The target is the protein component of ribonuclease P from Myxococcia, part of the enzyme that trims the 5′ ends of transfer RNA precursors. Its site spans helices, strands and loops, and mixes hydrophobic side chains with many arginines and lysines.

Target sequence: MSAGFDKSRRILRRDEFLTTQKSGRRLHAPHLVVIVRERGDGDPPRLGLVTSKKTGNAVRRNRIRRVLREVFRLHPELFPLGCEVVIIARESCPALAFTEACAEIRAAFARRRGGDRTPRASAPSNPPGPGGAAT

The starting design is a helical minibinder of 78 residues: PSEEDKLDAAQHIIELLAMLDYEKDLTESDKEDTAEEMKELIIAYGLIDFAAKEVKLDSTSPVGKILKKVYEEVKALQ

Modelled complex:
């Protein structure tokens, strides 16, 4: 089993990607487009990434993918529960630093509907206990 | 390769397919480069059964045909 980014946190089917791209709400950031599709449950979010050939060379694309994956792994609080999230790096996307990517994603979700309407994943603190998850 | 490495590679293949679905004006060279990337991932991480599942779901769309060709090329090397 993977630690911290297991199969249940990944969009691993092409049809799920397509559904999210077609029916998801697009949130715009300077270098990213964040597409969010609500499942209507309280389960953890799942991530998928798109880094086109137009974004840059392979080194840049792989760095962008790695940075965005790490934002998802290390900052689950940025991503709403019960959602599929596809992040597209815009053609103009530079080799974003981790803190820049965090800031863009955080701001995109903050502007979504005048604030947070969808519950977000908590930072890990008491994951198995019902008392920690009561809220 | 570890189980996590296989998951990363499988996700990368799906992300490459998603890129092919998303982008509307890719050159043939871009499509060929992407096909080669997927082939290398399938070979390196033993993901032929994973690729077969995706081909079975769609082998007729333009993107599905690209993956099917990659899958068949890997099968021919086995």
């Amino acid at each position: 089993m993977s630690a911290g980014f297991d199969k249940s946190r990944r969009i691993l089917r092409r049809d799920e990607f397509l559904t999210t791209q077609k029916s998801g709400r697009r949130l715009h950031a300077p270098h990213l487009v964040v597409i969010v599709r609500e499942r209507g449950d309280g389960d953890p979010p799942r991530l998928g990434l798109v880094t086109s050939k137009k974004t840059g060379n392979a080194v840049r694309r792989n760095r962008i993918r790695r940075v965005l994956r790490e934002v998802f792994r290390l900052h689950p609080e940025l991503f709403p529960l019960g959602c599929e999230v596809v992040i597209i790096a815009r053609e103009s996307c530079p080799a974003l630093a981790f803190t820049e990517a965090c800031a863009e994603i955080r701001a995109a979700f903050a502007r979504r509907r005048g604030g947070d309407r969808t519950p977000r994943a908590s930072a890990p603190s008491n994951p198995p206990g019902p008392g920690g998850a009561a809220t | 390769p570890s189980e996590e490495d296989k998951l990363d590679a499988a996700q990368h293949i799906i992300e490459l397919l998603a890129m092919l679905d998303y982008e509307k004006d890719l050159t043939e060279s871009d499509k060929e480069d992407t096909a080669e990337e997927m082939k290398e991932l399938i070979i390196a991480y033993g993901l032929i059964d994973f690729a077969a599942k995706e081909v079975k779901l769609d082998s007729t769309s333009p993107v599905g045909k690209i993956l099917k060709k990659v899958y068949e090329e890997v099968k021919a090397l086995q």

All structures here are computed, and every statement about binding is a prediction drawn from a modelled interface, with nothing measured.

The binder's first helix supplies most of the starting interface. Its L7, I14, A18, M19 and Y22 lie along a surface that includes target L12, F17, V50 and I88, while its D8, E15 and D21 pair with target arginines. Each variant is built from, and compared with, the best design so far, called the reference.

The first variant carries E54R, and predicted affinity decreases sharply. In the reference, E54 in the binder's third helix hydrogen-bonds to the backbone of target R14. An arginine may be repelled by this basic neighbourhood, but the variant cannot be placed reliably on the target, so its contacts are unknown. E54 stays.

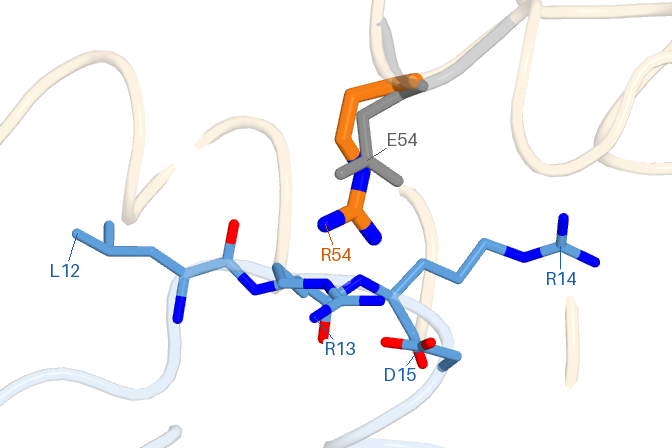
E54R is overlaid on the earlier design's pose near target L12, R13, R14 and D15, with the old side chain gray, the new one orange and target residues blue. The close-ups each come from a single predicted structure, whose polar contacts are dashed; the text goes by what most predictions agree on, which may be fewer bonds.

F50M, also in the third helix, comes out ahead in the prediction. The phenylalanine only grazes target L12, and the methionine makes no lasting contact with the target, so the contacts do not explain the gain. A flexible side chain might settle better within the binder itself. This variant becomes the reference.

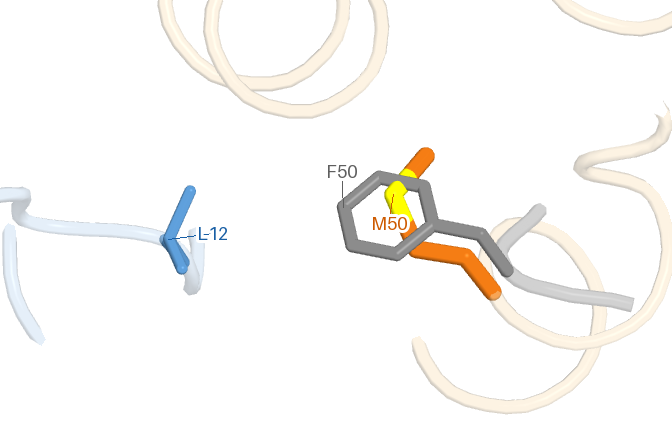
F50M is shown beside target L12.

Together, L26I and V63F bring a large predicted loss. Binder L26, in the loop after the first helix, rests against target K53, a contact that isoleucine gives up. V63, in the fourth helix, packs against target R14, whereas phenylalanine hardly meets it, and the salt bridge from binder D21 to R14 disappears. The ring may be too bulky here, although either change could be responsible. Neither is kept.

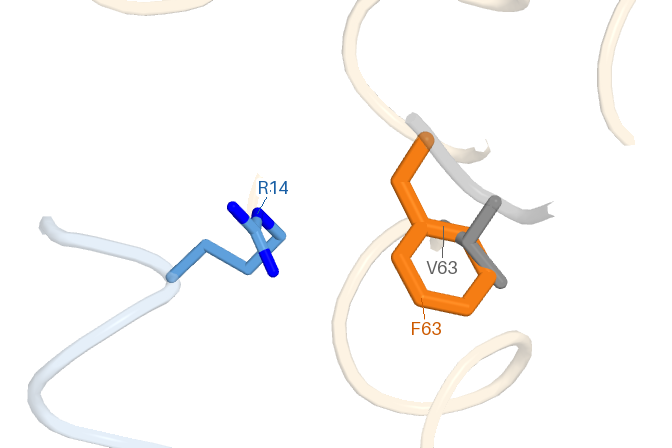
V63F is shown with target R14.

The pair M19Q and E54N is predicted to weaken binding greatly. Binder M19 lies against target V50 and K53, but the more polar glutamine only brushes T51 and K53, and binder L26 also loses its hold on K53. Position 54 touches the target lightly both in the current reference and as asparagine. Lost packing around position 19 is thus a plausible cause, though it is not tested alone.

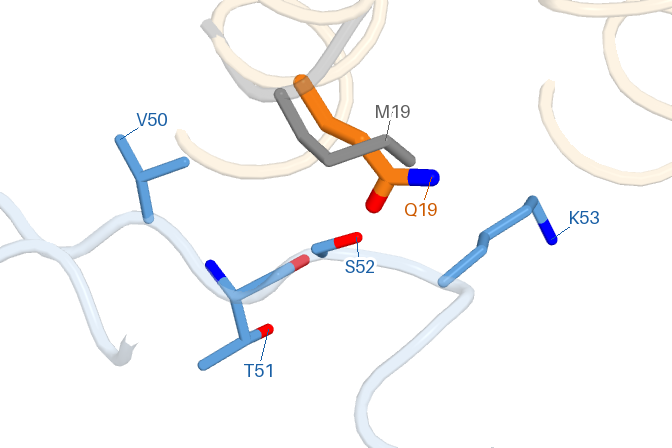
M19Q appears alongside target V50, T51, S52 and K53.

With Q11E and V63N, the design ranks far worse. Binder Q11, in the first helix, hydrogen-bonds to target R10 and to the backbone of I11 and L47. Glutamate forms a salt bridge with R10 but loses those backbone bonds, perhaps because it lacks the hydrogen-bond donor of an amide. Meanwhile, asparagine at 63 retains little of valine's packing against target R14. The new charge pair evidently does not offset the combined cost.

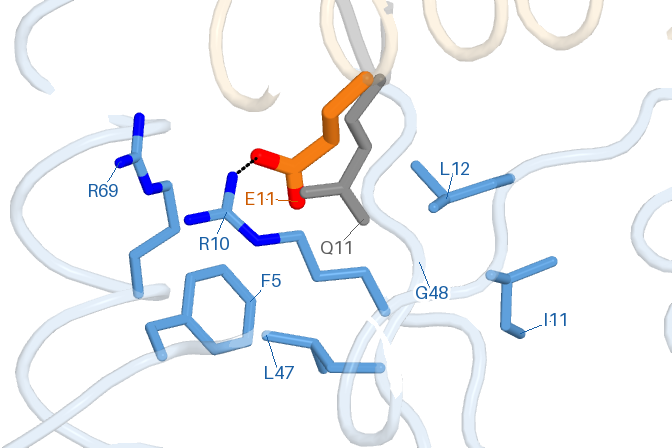
Q11E is shown among target residues including F5, R10, I11, L12 and L47.

Next comes L17D in the first helix, and predicted affinity falls steeply. Leucine lies against target R14, and aspartate keeps that contact while adding a salt bridge, so the contacts alone do not account for the loss. One reading is that the hydrocarbon stem of R14 prefers a nonpolar neighbour, and that another acid so close to binder D21 is costly. Aspartate also tends to destabilize helices.

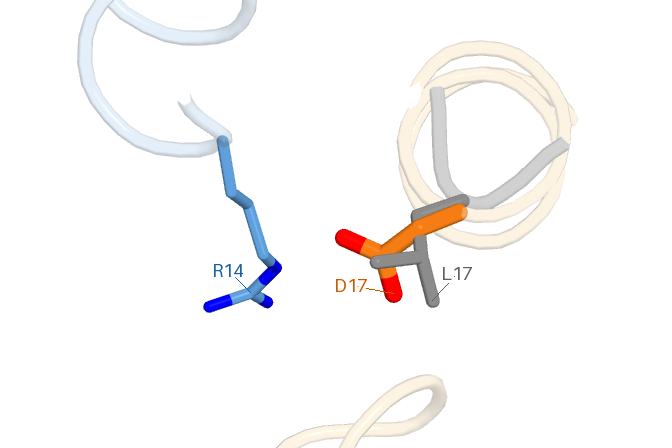
L17D is shown next to target R14.

A variant combining L7F and L26M comes out far behind in the prediction. Binder L7, early in the first helix, nestles among target D6, K7, R10 and L12, while phenylalanine keeps only K7. Methionine at 26 still meets target K53, as leucine does. This suggests a poor fit for the rigid ring at position 7, without clearing L26M.

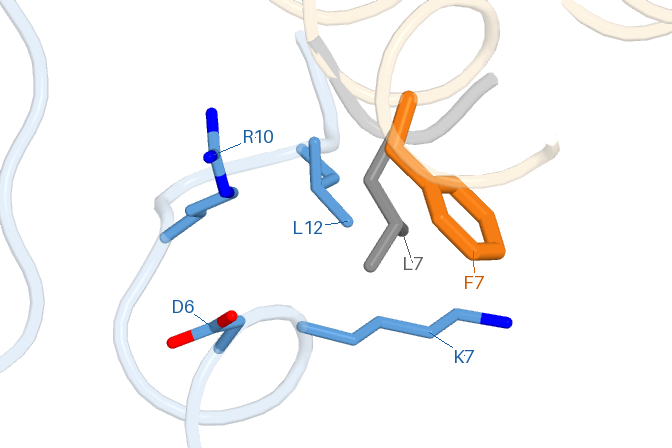
L7F is drawn with target D6, K7, R10 and L12.

E23Q with V63R gives a large predicted loss. In the loop after the first helix, glutamine preserves the hydrogen bond of E23 to target S52 but not its packing. Arginine at 63 replaces a nonpolar contact with a positive charge close to target R14. Binder D21 loses its bridge to R14, and binder I14 comes away from target R13 and F17, although binder H12 gains a hydrogen bond to target R65. Repulsion near R14 is a likely contributor.

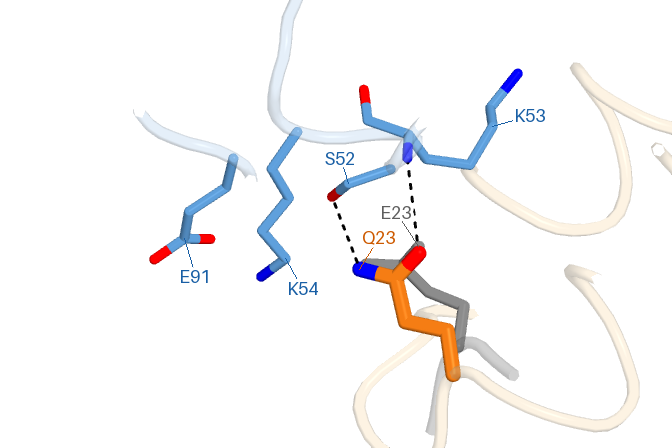
E23Q is shown near target S52, K53, K54 and E91.

Making E4Q and L7D at the start of the first helix greatly decreases predicted affinity. Position 4 only skims target R10 as either residue. Aspartate at 7 holds on to target K7 but no longer reaches D6, R10 or L12. The loss of leucine's broad nonpolar surface seems the likelier explanation.

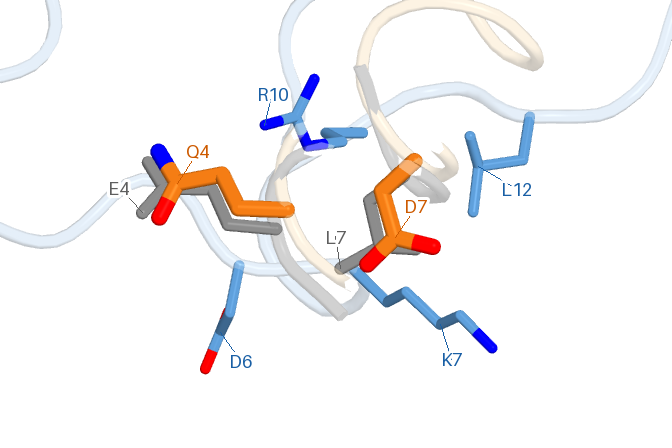
L7D and E4Q appear with target D6, K7, R10 and L12.

The variant with L7N and H12Y ranks far worse than the reference. Asparagine at 7 again contacts only target K7, so a neutral polar residue does not restore leucine's contacts. At position 12, also in the first helix, tyrosine lies against target R65 as histidine does. The visible damage is at position 7, though the share of H12Y is unknown.

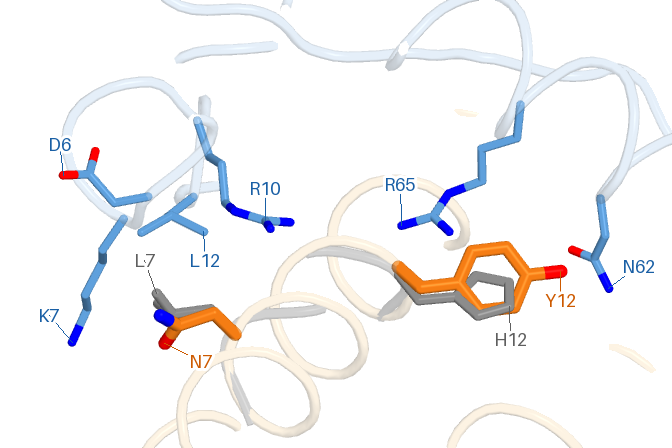
L7N and H12Y are shown with target D6, K7, R10, L12, N62 and R65.

L7E, made alone, is predicted to weaken binding substantially. Glutamate keeps the contact with target K7 and loses those with D6, R10 and L12. A change at this position is therefore enough for a large loss, even when its charge complements nearby residues. Since aromatic, amide and acidic replacements all shed the same contacts, leucine's shape probably matters along with its hydrophobicity.

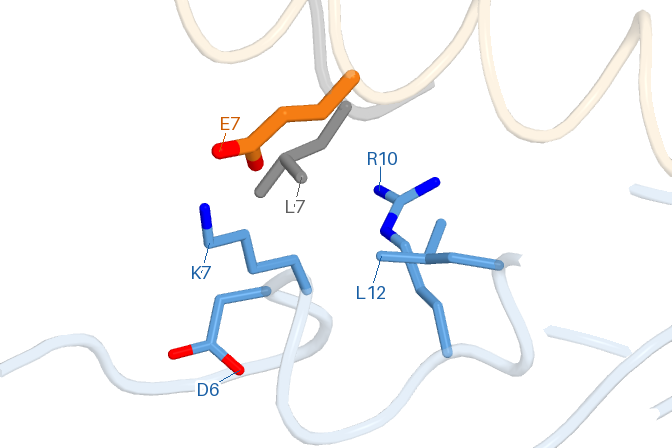
L7E is shown beside target D6, K7, R10 and L12.

H12S puts the design far behind in the prediction. Histidine's packing against target R65 gives way to a hydrogen bond from serine to target R69. New salt bridges also join binder E15 to R69 and binder E37 to R65. These additions apparently cannot replace a ring lying against the arginine, and serine may also support the helix less well.

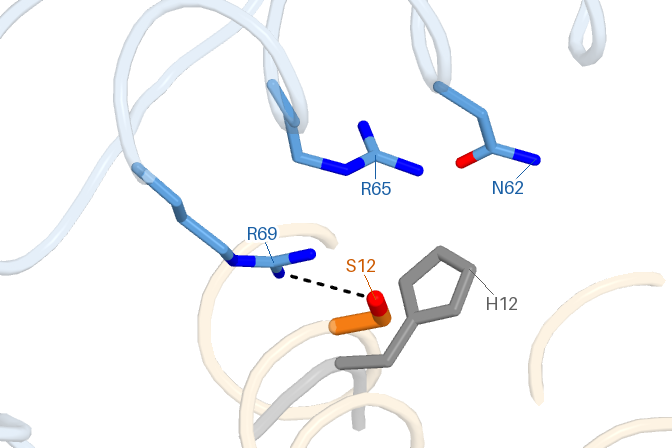
H12S is drawn with target N62, R65 and R69.

The conservative change V63I ranks worse. Isoleucine still packs against target R14, and binder I14 now does too, but binder D21 and D58 both lose their salt bridges to that arginine. D21 instead engages target Q21 and K22. A little extra bulk may be enough to disturb the arrangement around R14, and valine is retained.

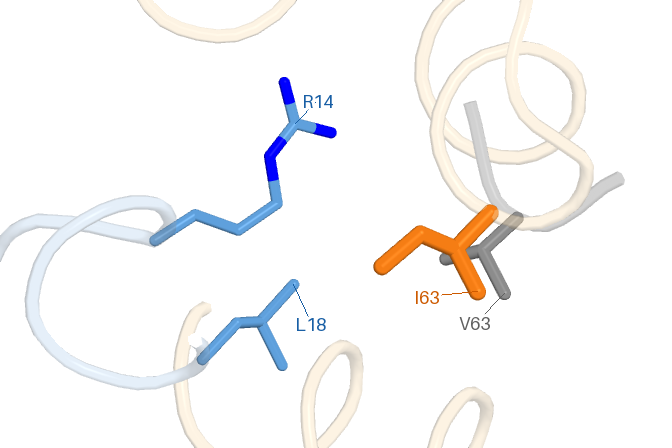
V63I is shown with target R14 and L18.

Combining D30T and D58T produces a large predicted loss. In the second helix, threonine at 30 contacts target K53 as aspartate does. At loop position 58, threonine touches target R14 but has no charge with which to keep the salt bridge. Binder E23 and L26 also lose their packing against target S52 and K53, respectively, so the cost could arise in either region.

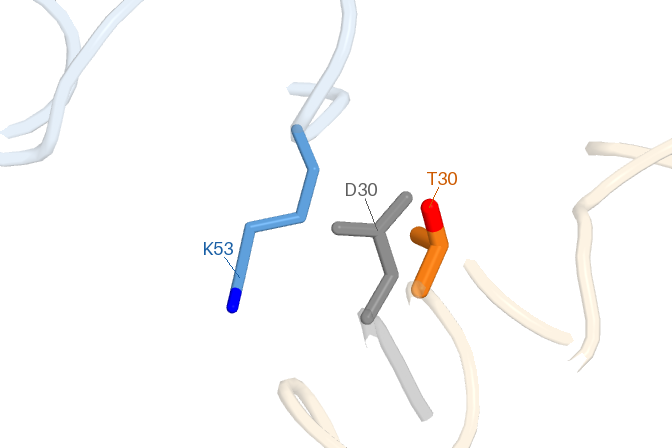
D30T appears beside target K53.

H12F leaves predicted affinity essentially unchanged. Phenylalanine rests against target R65 just as histidine does. Set beside the serine result, this suggests that the flat ring matters more here than histidine's polar atoms. With no clear gain, the reference keeps H12.

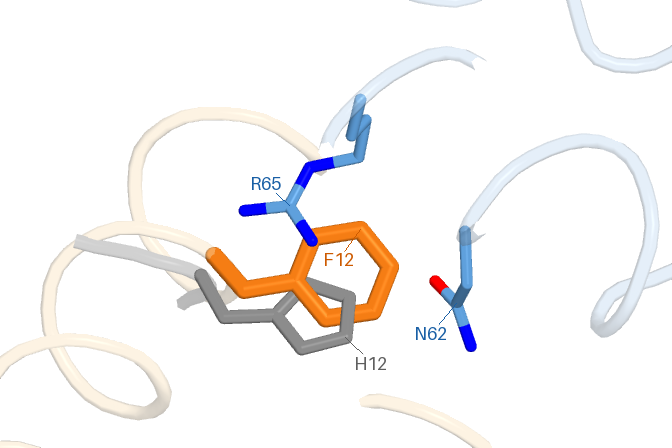
H12F is shown with target N62 and R65.

With L57R and S61D, predicted affinity increases. Binder L57, in the third helix, has no persistent target contact, whereas arginine packs against target R13 despite their like charges. In the following loop, S61 scarcely reaches target R14, and aspartate forms a salt bridge with it. The added charge pair is an appealing explanation, but the new packing may also help, and neither change is isolated. Both enter the reference.

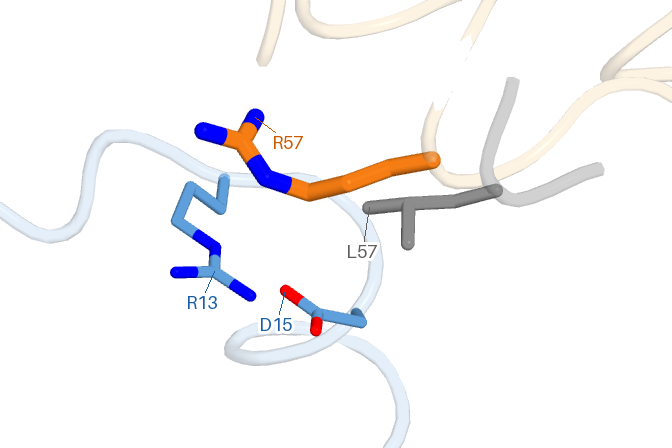
L57R is drawn near target R13 and D15.

R57H together with V63I ranks about level with the new reference. Histidine at 57 gives up the contact with target R13, and binder E54 now packs against that arginine and forms a salt bridge with it. Isoleucine at 63 still meets target R14, and binder D58 again loses its bridge there. The new E54 pairing, or the presence of binder D61, may offset the cost that V63I shows alone. Neither change is carried forward.

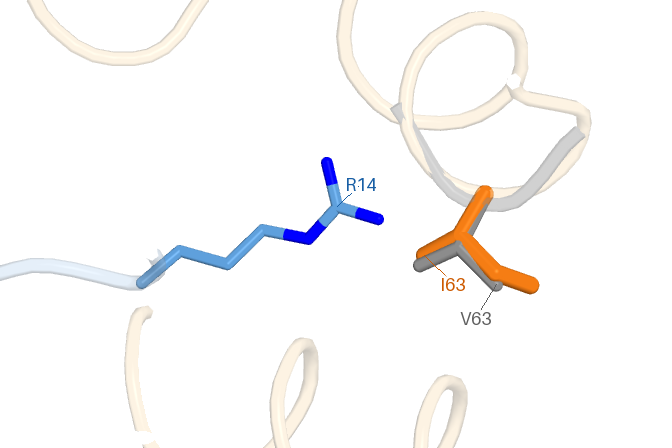
V63I appears next to target R14.

The best design overall carries F50M, L57R and S61D. It ranks far better than the starting design, and its interface is modelled with confidence.

Final sequence: PSEEDKLDAAQHIIELLAMLDYEKDLTESDKEDTAEEMKELIIAYGLIDMAAKEVKRDSTDPVGKILKKVYEEVKALQ

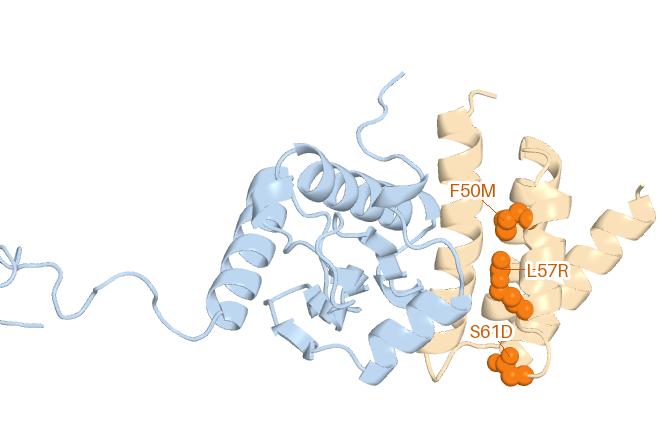
The whole final complex is shown with the target pale blue, the binder pale orange and the side chains changed by F50M, L57R and S61D as orange spheres.

Against this target, the predictions favor a binder whose first helix combines closely fitting nonpolar side chains with well-placed polar ones. The clearest preferences are leucine at 7 beside target R10 and L12, leucine at 17 along target R14, and a ring such as histidine or phenylalanine at 12 against target R65. Paired changes suggest, less firmly, keeping binder Q11 for its hydrogen bonds to the target backbone, and M19 and L26 for their packing around target K53. Binder D8, I14, E15, A18 and Y22 also line the interface, though none is varied.

Around target R14, the favored arrangement is a group of acids at binder positions 21, 58 and 61, with a compact nonpolar residue such as valine at 63. Methionine is preferred to phenylalanine at 50, for reasons the contacts do not reveal. The predictions argue against arginine at 54 and probably at 63, although it is accommodated at 57 alongside D61. They also argue against trading close packing for acidic or small polar side chains at 7, 12 and 17: even on so basic a surface, an extra salt bridge does not ensure a predicted gain.